User: The target is an OmpA family protein from Rhodanobacteraceae: MKLRWTKNSMLTGLILGLMACASSQTAFSTDFSIDAVFFNDGVPAKGGTLDASLVGSNESLQVLKNDADAIKSLKPPHRVKIVGHTDSKECSGKACEALSLRRAELVFNWMVANGVPTSMLLPPEGHGSHEPVASNDIPKGRARNRYVEFQVVPSTPQL

The starting minibinder is: VLEQYRAAMEAYRAALEVYRAVLENGDLDDEDTKEMLDEARFQINIYGKKMEQYRRAIEAELQ

Modelled complex:
């Protein structure tokens, strides 16, 4: 037979939402979420644009807009690090660091252009393929590993 | 940051409930079931990481 839906209508809705959000982190997103955005295989090239590189560009740009609003609303104010990642098949070695950094740089520049003060942002970083969040052995897992995330940095003691 | 922590915690718990429900009710030999388990595990992983990151930021604020 097939999967029987649960009697809990909220849980059923979450399962259906999970199936619909194949290439984004938005299945459980809220207005306060600072969600990752995902990239197409092997992009951007040097000089490439953010919108051409994002999976589902219109939807991903909307995610970034919500992220920018959430970052600007952090209480107390925090610095945010923008970190890029690759899967393990689209590149190798130092090329992965470069690709992931280009992804992070595009998002960083977009955030500044869209009103996030530079004082709230740390320099973007590229972490290559060193931090997978899904299996690199299957195409869907590799798509999940091609992302840029936002890391809220803990406050440091004042000096 | 507390609002972000609460949102990540809710997402983490929801993903965990989805994972358990699919595991309990799904046909584990079915490819759709496997895909749902993989997606739920992915969500558990990312929101778990976010939750811990935000928790540490909140704790630093309380110092």
């Amino acid at each position: 037979m097939k999967l029987r839906w649960t009697k809990n209508s909220m849980l059923t809705g979450l399962i259906l939402g999970l199936m619909a959000c194949a290439s984004s982190q938005t299945a459980f997103s809220t207005d306060f979420s600072i969600d990752a955005v995902f990239f197409n295989d092997g992009v951007p090239a040097k000089g490439g644009t953010l919108d051409a590189s994002l999976v589902g560009s219109n939807e991903s740009l909307q995610v970034l807009k919500n992220d920018a609003d959430a970052i600007k609303s952090l209480k107390p104010p925090h610095r945010v690090k923008i970190v890029g990642h690759t899967d393990s098949k689209e590149c190798s070695g130092k090329a992965c660091e470069a690709l992931s950094l280009r992804r992070a740089e595009l998002v960083f520049n977009w955030m500044v252009a869209n009103g996030v003060p530079t004082s709230m942002l740390l320099p973007p970083e590229g972490h290559g393929s060193h931090e997978p969040v899904a299996s690199n052995d299957i195409p869907k897992g590799r798509a999940r590993n091609r992302y840029v995330e936002f890391q809220v940095v803990p406050s440091t003691p004042q000096l | 940051v507390l609002e972000q922590y609460r949102a990540a915690m809710e997402a983490y718990r929801a993903a965990l409930e989805v994972y358990r429900a699919v595991l309990e009710n799904g046909d584990l030999d079915d490819e759709d079931t496997k895909e749902m388990l993989d997606e739920a595990r992915f969500q558990i992983n990312i929101y778990g990481k976010k939750m811990e990151q935000y928790r540490r930021a909140i704790e630093a604020e309380l110092q």

How does it sit?

Reply: Its first helix lies against target L14, I15, F28 and F32. Its second runs from target K140 and R144, past V133, to V152, P154 and H78. All structures and binding outcomes here are computed predictions, not measurements. Each variant is compared with the best design so far, the parent sequence.

User: After binder edits E39R and Y47F, does predicted binding go down?

Reply: Yes, sharply, and no reliable pose emerges. In the parent sequence, E39 forms a salt bridge with target R144, and Y47 rests on target F28. Reversing the charge beside R144 plausibly causes repulsion, though the edits are not separated.

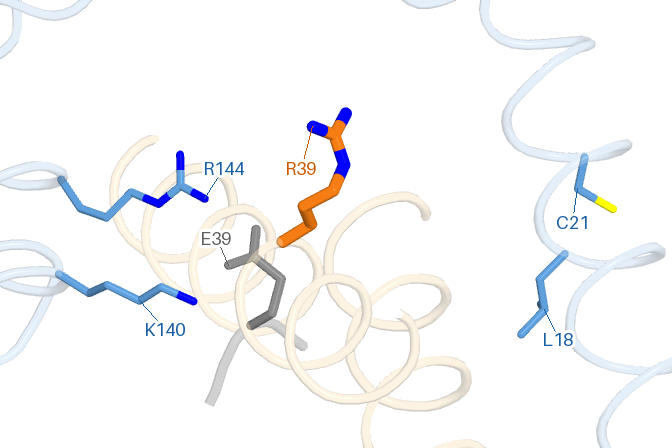
E39R near target L18, K140 and R144, with the old side chain gray, the new orange and target residues blue. In every panel, a dashed line is a polar contact in that particular model; the discussion ignores those that don't recur across predictions.

User: Is the A14E, A40G variant predicted to bind less or more avidly?

Reply: Far less avidly, with no dependable placement. Binder A14 lies against target F28, while binder A40 grazes target L18. Glutamate may bring charge into a greasy patch, and glycine may loosen the helix.

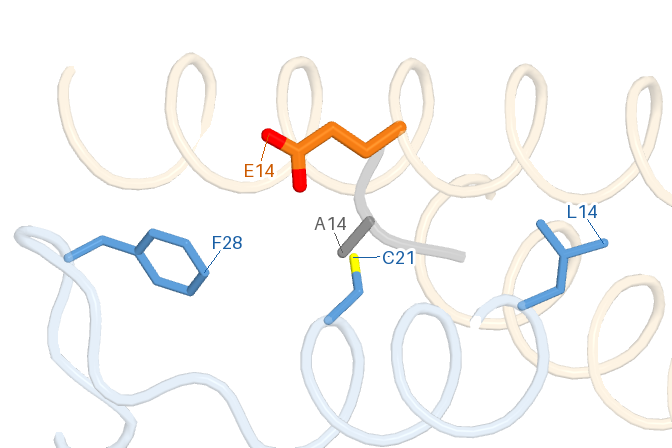
A14E beside target L14, C21 and F28.

User: Is the interaction likely to be reinforced by E17P and A60R?

Reply: No, it is predicted to be badly undermined, leaving the pose uncertain. Binder E17 only brushes target L11, but proline there could break the first helix. Arginine may also crowd target P154, where binder A60 fits.

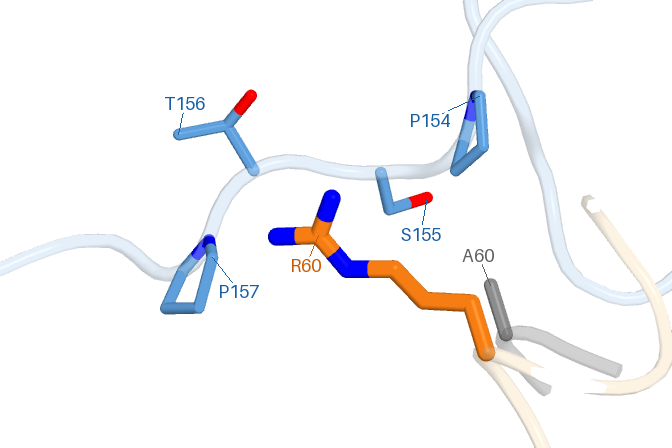
A60R beside target P154, S155, T156 and P157.

User: With A11R and A57V, does modelled binding drop?

Reply: No, it rises instead, and both edits are kept. Binder R11 trades alanine's contact with target F28 for contact with T30, a hydrogen bond to S33 and a salt bridge with D35, suiting that polar loop. Binder V57 fills out against target H78, V152, V153 and P154, which alanine hardly reaches. The pose shifts: binder A14 and Y47 leave target F28, and binder E61 gains hydrogen bonds to target S155.

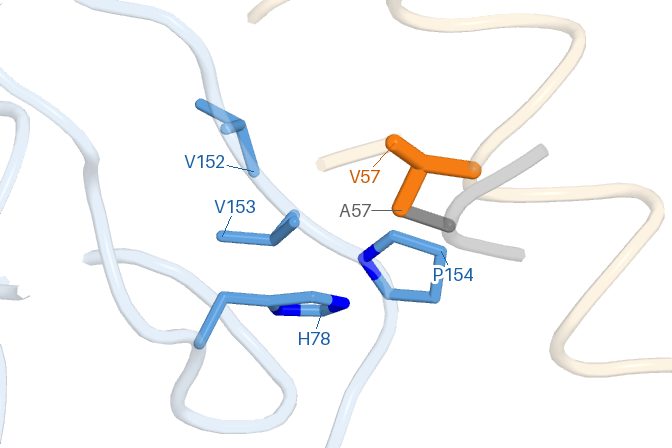
A57V among target H78, V152, V153 and P154.

User: Should V1H with E3V bind less or more avidly than this parent sequence?

Reply: Far less avidly, by prediction, with no settled pose. Binder V1 touches target H78 and shares a backbone hydrogen bond with target K75; binder E3 lies on target F32. Histidine may fit poorly, and valine is less suited to a helix than glutamate.

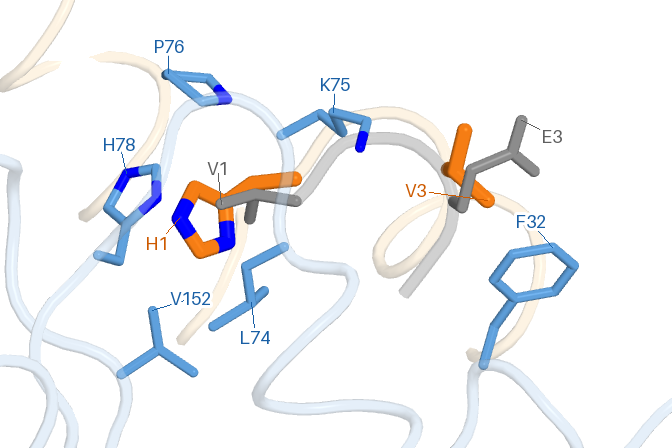
V1H and E3V, laid onto the parent sequence's pose, near target F32, K75 and H78.

User: Are D38E and E61R expected to reinforce the interaction?

Reply: No, to undermine it. Binder D38 makes salt bridges with target K140 and R144, whereas the longer E38 only skims R144. Binder R61 rests on target P76, giving up glutamate's hydrogen bonds to target H78 and S155. Either loss could matter.

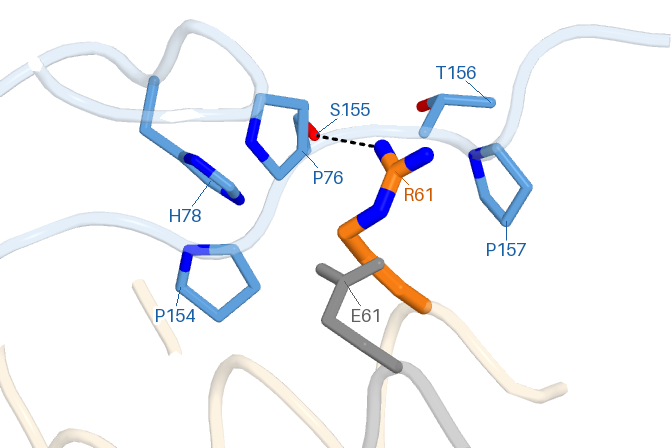
E61R near target P76, H78 and S155.

User: After E10D, F42M and Q53L, does computed binding fall?

Reply: Yes, steeply, and the binder cannot be placed reliably. Its E10 has no steady partner, but its F42 presses on target V133 and R144, a surface methionine may cover less well. Leucine also cannot make binder Q53's hydrogen bond to the target V152 backbone.

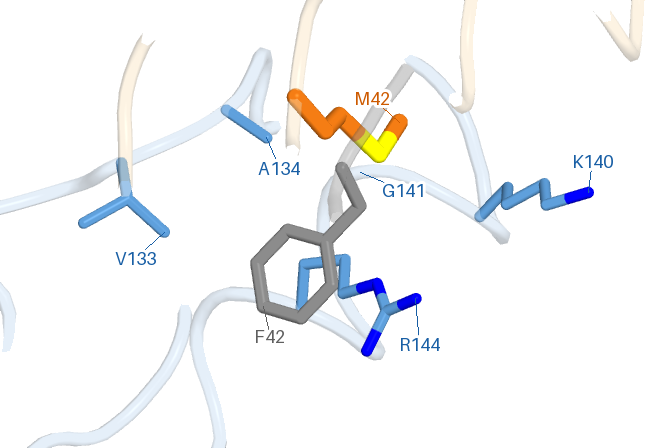
F42M beside target V133, A134 and R144.

User: Is the R11A, V57Q variant predicted to bind less or more avidly?

Reply: Much less avidly, without a trustworthy pose. The edits remove the salt bridge to target D35 and put a polar group beside target V152 and P154. Since the starting design docks with A11, glutamine is the likelier cause.

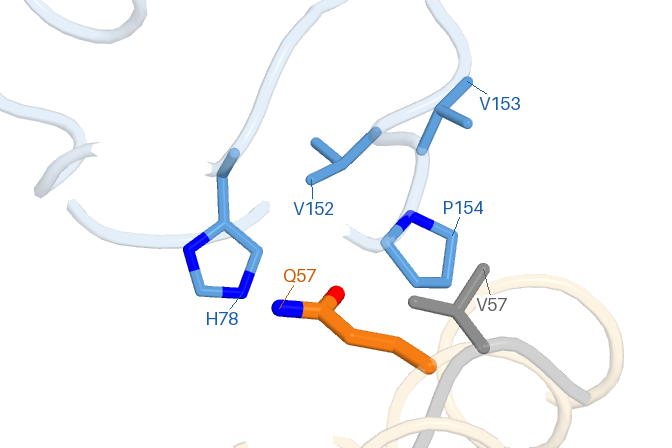
V57Q among target H78, V152, V153 and P154.

User: Are A14S, D38F and Q53E likely to strengthen the interaction?

Reply: Yes, it is predicted to strengthen, and all three carry forward. Binder F38 replaces salt bridges with packing across target I138, K140, G141 and R144, suggesting that this charged patch also offers a ring useful nonpolar surface. Binder S14 just reaches target C21. Binder E53 keeps the hydrogen bond to target V152, despite lying near the like-charged target E149.

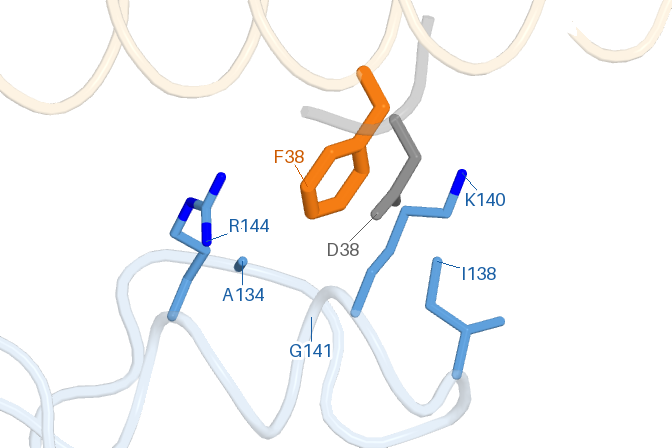
D38F against target I138, K140, G141 and R144.

User: With A7W and E53L, does predicted binding go down?

Reply: Yes, it goes down. Binder position 7 switches from target S33 to F32. Binder L53 still touches target Q151 but loses the bond to V152, and binder V1 loses its bond to target K75. New salt bridges from binder K49 to target E131 and E149 apparently do not compensate.

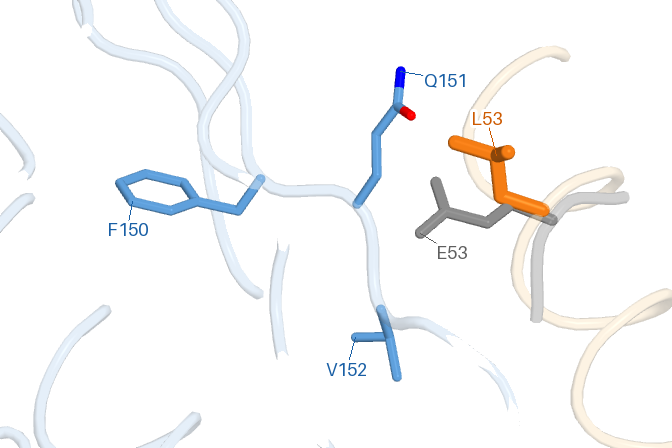
E53L beside target F150, Q151 and V152.

User: Does E10G with Y54T bind less or more avidly in the predictions?

Reply: Far less avidly. Binder Y54 leans on target V152, which threonine seems too short to reach, and neighbouring binder E53 loses its hold on target Q151 and V152. Glycine gives up only a faint contact with target F28, but may destabilize the helix.

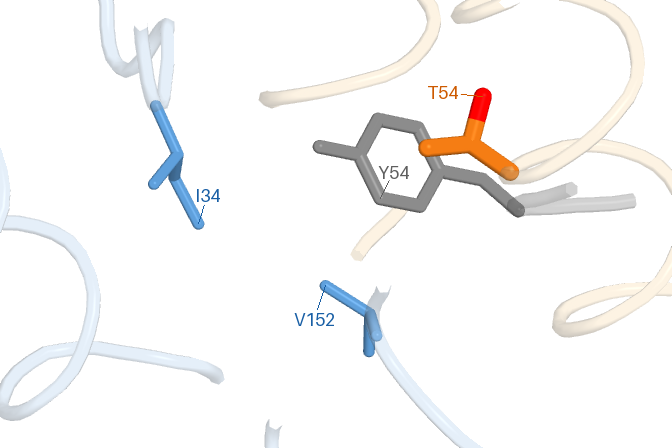
Y54T near target I34 and V152.

User: Is the modelled interaction reinforced by Y47M and Y54W?

Reply: No, it is greatly undermined. Methionine drops binder Y47's hydrogen bond to target D35. Binder W54 reaches target I34 and L74 as well as V152, but the pose shifts, parting binder V1 from target H78 and binder Q4 from target I34. The larger ring may displace its neighbours.

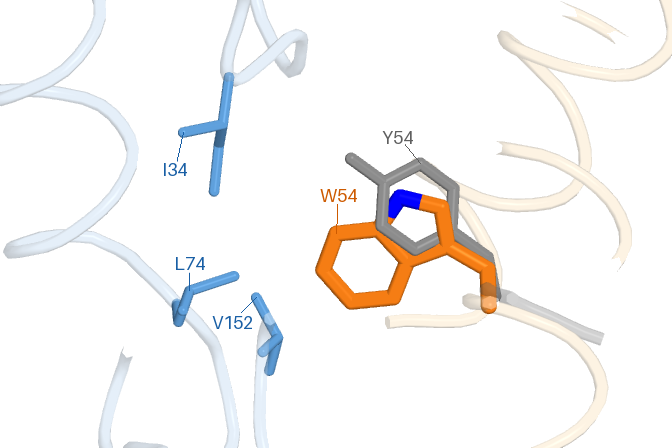
Y54W among target I34, L74 and V152.

User: After A7L, N25L and E61H, does expected binding decline?

Reply: Yes, it declines. Binder H61 keeps a hydrogen bond to target H78 but loses those to S155. Binder L7 adds contact with target D31, while binder L25 meets target M10 more loosely than asparagine does.

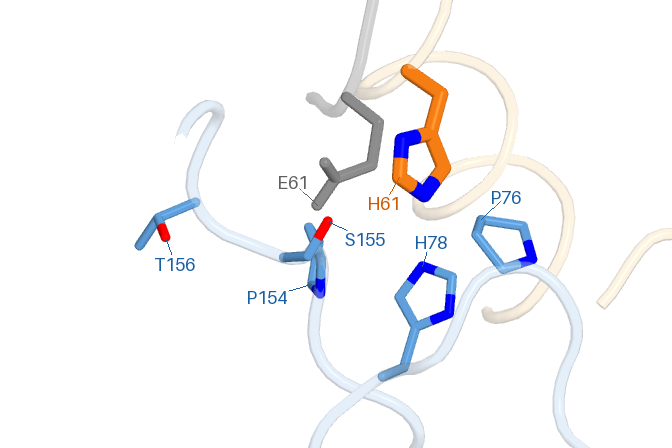
E61H near target P76, H78 and S155.

User: Is M36F with E61H predicted to bind less or more avidly?

Reply: Less avidly. Binder position 36 moves from target L11 and I15 to I15 and M19. Binder H61 now meets only target P76. Both histidine variants lose the bonds to target S155, suggesting a shared cause.

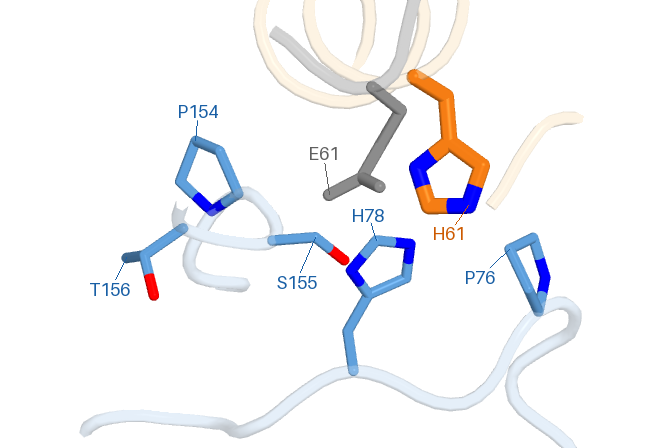
E61H with target P76, H78, P154 and S155.

User: Would R11P and G26I reinforce the predicted interaction?

Reply: No, they severely undermine it, and no convincing pose remains. Proline removes binder R11's links to target S33 and D35 and probably distorts the helix. Binder G26 scarcely meets target L11, but its loop may need glycine's flexibility.

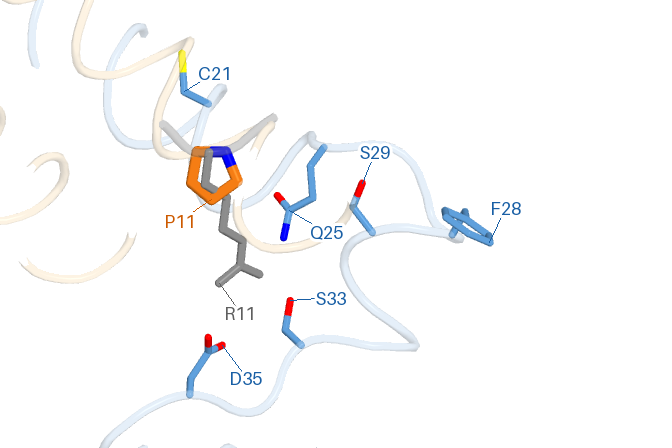
R11P near target F28, S33 and D35.

User: With Q4L and E61D, does computed binding go down?

Reply: No, it goes up, and both join the parent sequence. Binder L4 gives up a hydrogen bond to the target F32 backbone but nestles among target F32, S33, I34 and L74, a largely hydrophobic patch that should suit leucine. The shorter binder D61 preserves the hydrogen bonds to target H78 and S155.

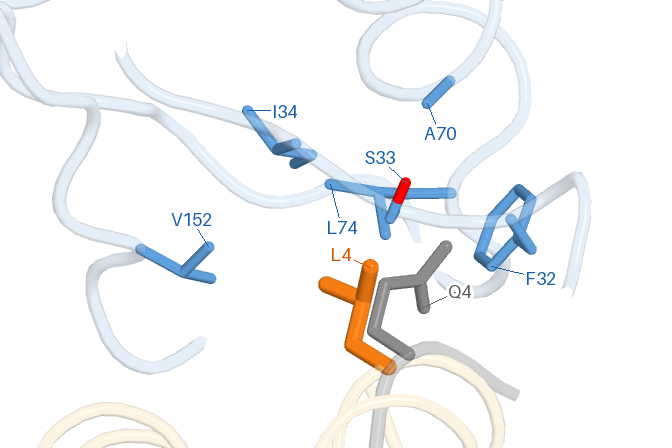
Q4L among target F32, S33, I34 and L74.

User: Is the A7Q, I46P variant expected to bind less or more avidly?

Reply: Far less avidly. Binder Q7 gains a hydrogen bond to target D31, but binder positions 42 and 46 both lose target V133, and binder F38 leaves target R144. Proline probably bends this central stretch of helix.

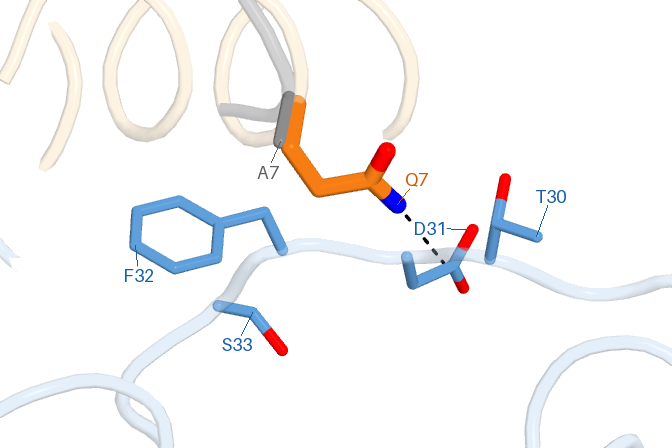
A7Q beside target T30, D31, F32 and S33.

User: Is the interaction likely to be reinforced by E3F and D61V?

Reply: No, it is predicted to weaken. Binder F3 touches target F32 just as glutamate does. Valine cannot make binder D61's hydrogen bonds and merely grazes target H78 and S155, again pointing to the value of an acid here.

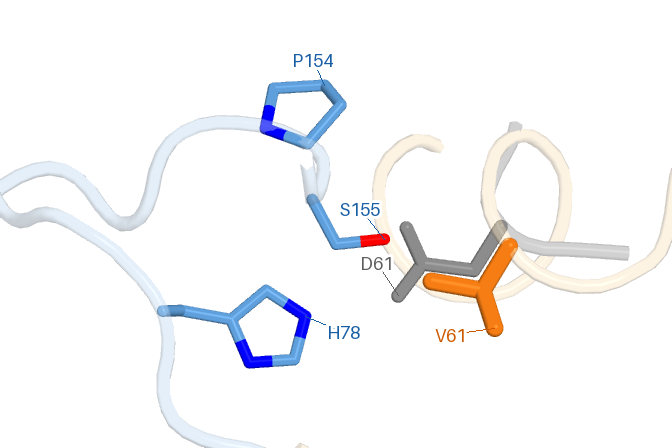
D61V near target H78, P154 and S155.

User: After K50F and E53A, does predicted binding fall?

Reply: No, it rises, and both edits stay. Binder F50 lies against target E149, replacing lysine's salt bridge there and its bond to the target F150 backbone. Binder A53 loses glutamate's contacts with target Q151 and V152, but also its likely repulsion from E149. The pose shifts, and binder K49 gains a salt bridge to target E131 and a hydrogen bond to target Y147, which may outweigh the losses.

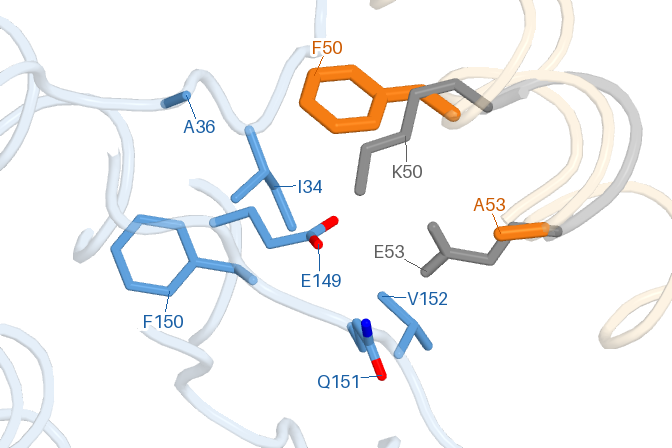
K50F and E53A beside target E149, F150, Q151 and V152.

User: Which design is best overall?

Reply: The one carrying Q4L, A11R, A14S, D38F, K50F, Q53A, A57V and E61D. It is predicted to bind far better than the start, with a confidently modelled interface: VLELYRAAMERYRSALEVYRAVLENGDLDDEDTKEMLFEARFQINIYGKFMEAYRRVIEADLQ

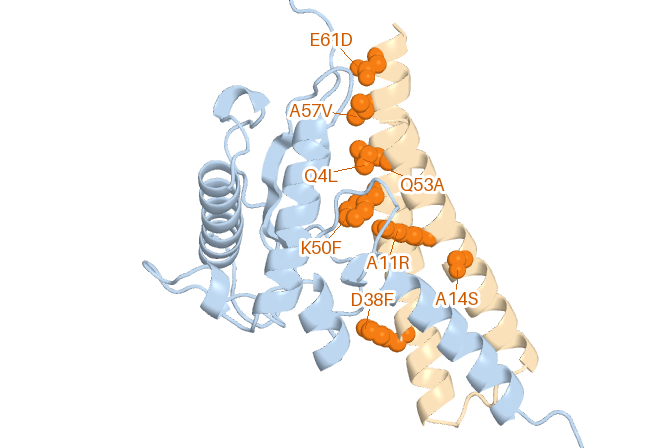
The final complex, with the target pale blue, the binder pale orange and side chains that differ from the start as orange spheres.

User: What does this target want from a binder?

Reply: The predictions favor a hydrophobic centre: binder F38, F42 and I46 over the patch formed by target V133, I138, K140 and R144. They also favor binder L4 against target F32 and I34, and binder Y54, V57 and a small A60 along target V152 and P154.

Around these, they favor matched polar partners: binder R11 with target D31 and D35, binder E39 with target R144, binder K49 with target E131 and E149, and an acid at binder position 61 for target H78 and S155. Near target E149, binder F50 with A53 fares better than the charged pair.

Because edits come in groups, individual preferences remain inferences. The predictions argue against prolines or glycines within the helices, reversing the charge at binder position 39, a polar residue at 57, and a much smaller or larger one at 54.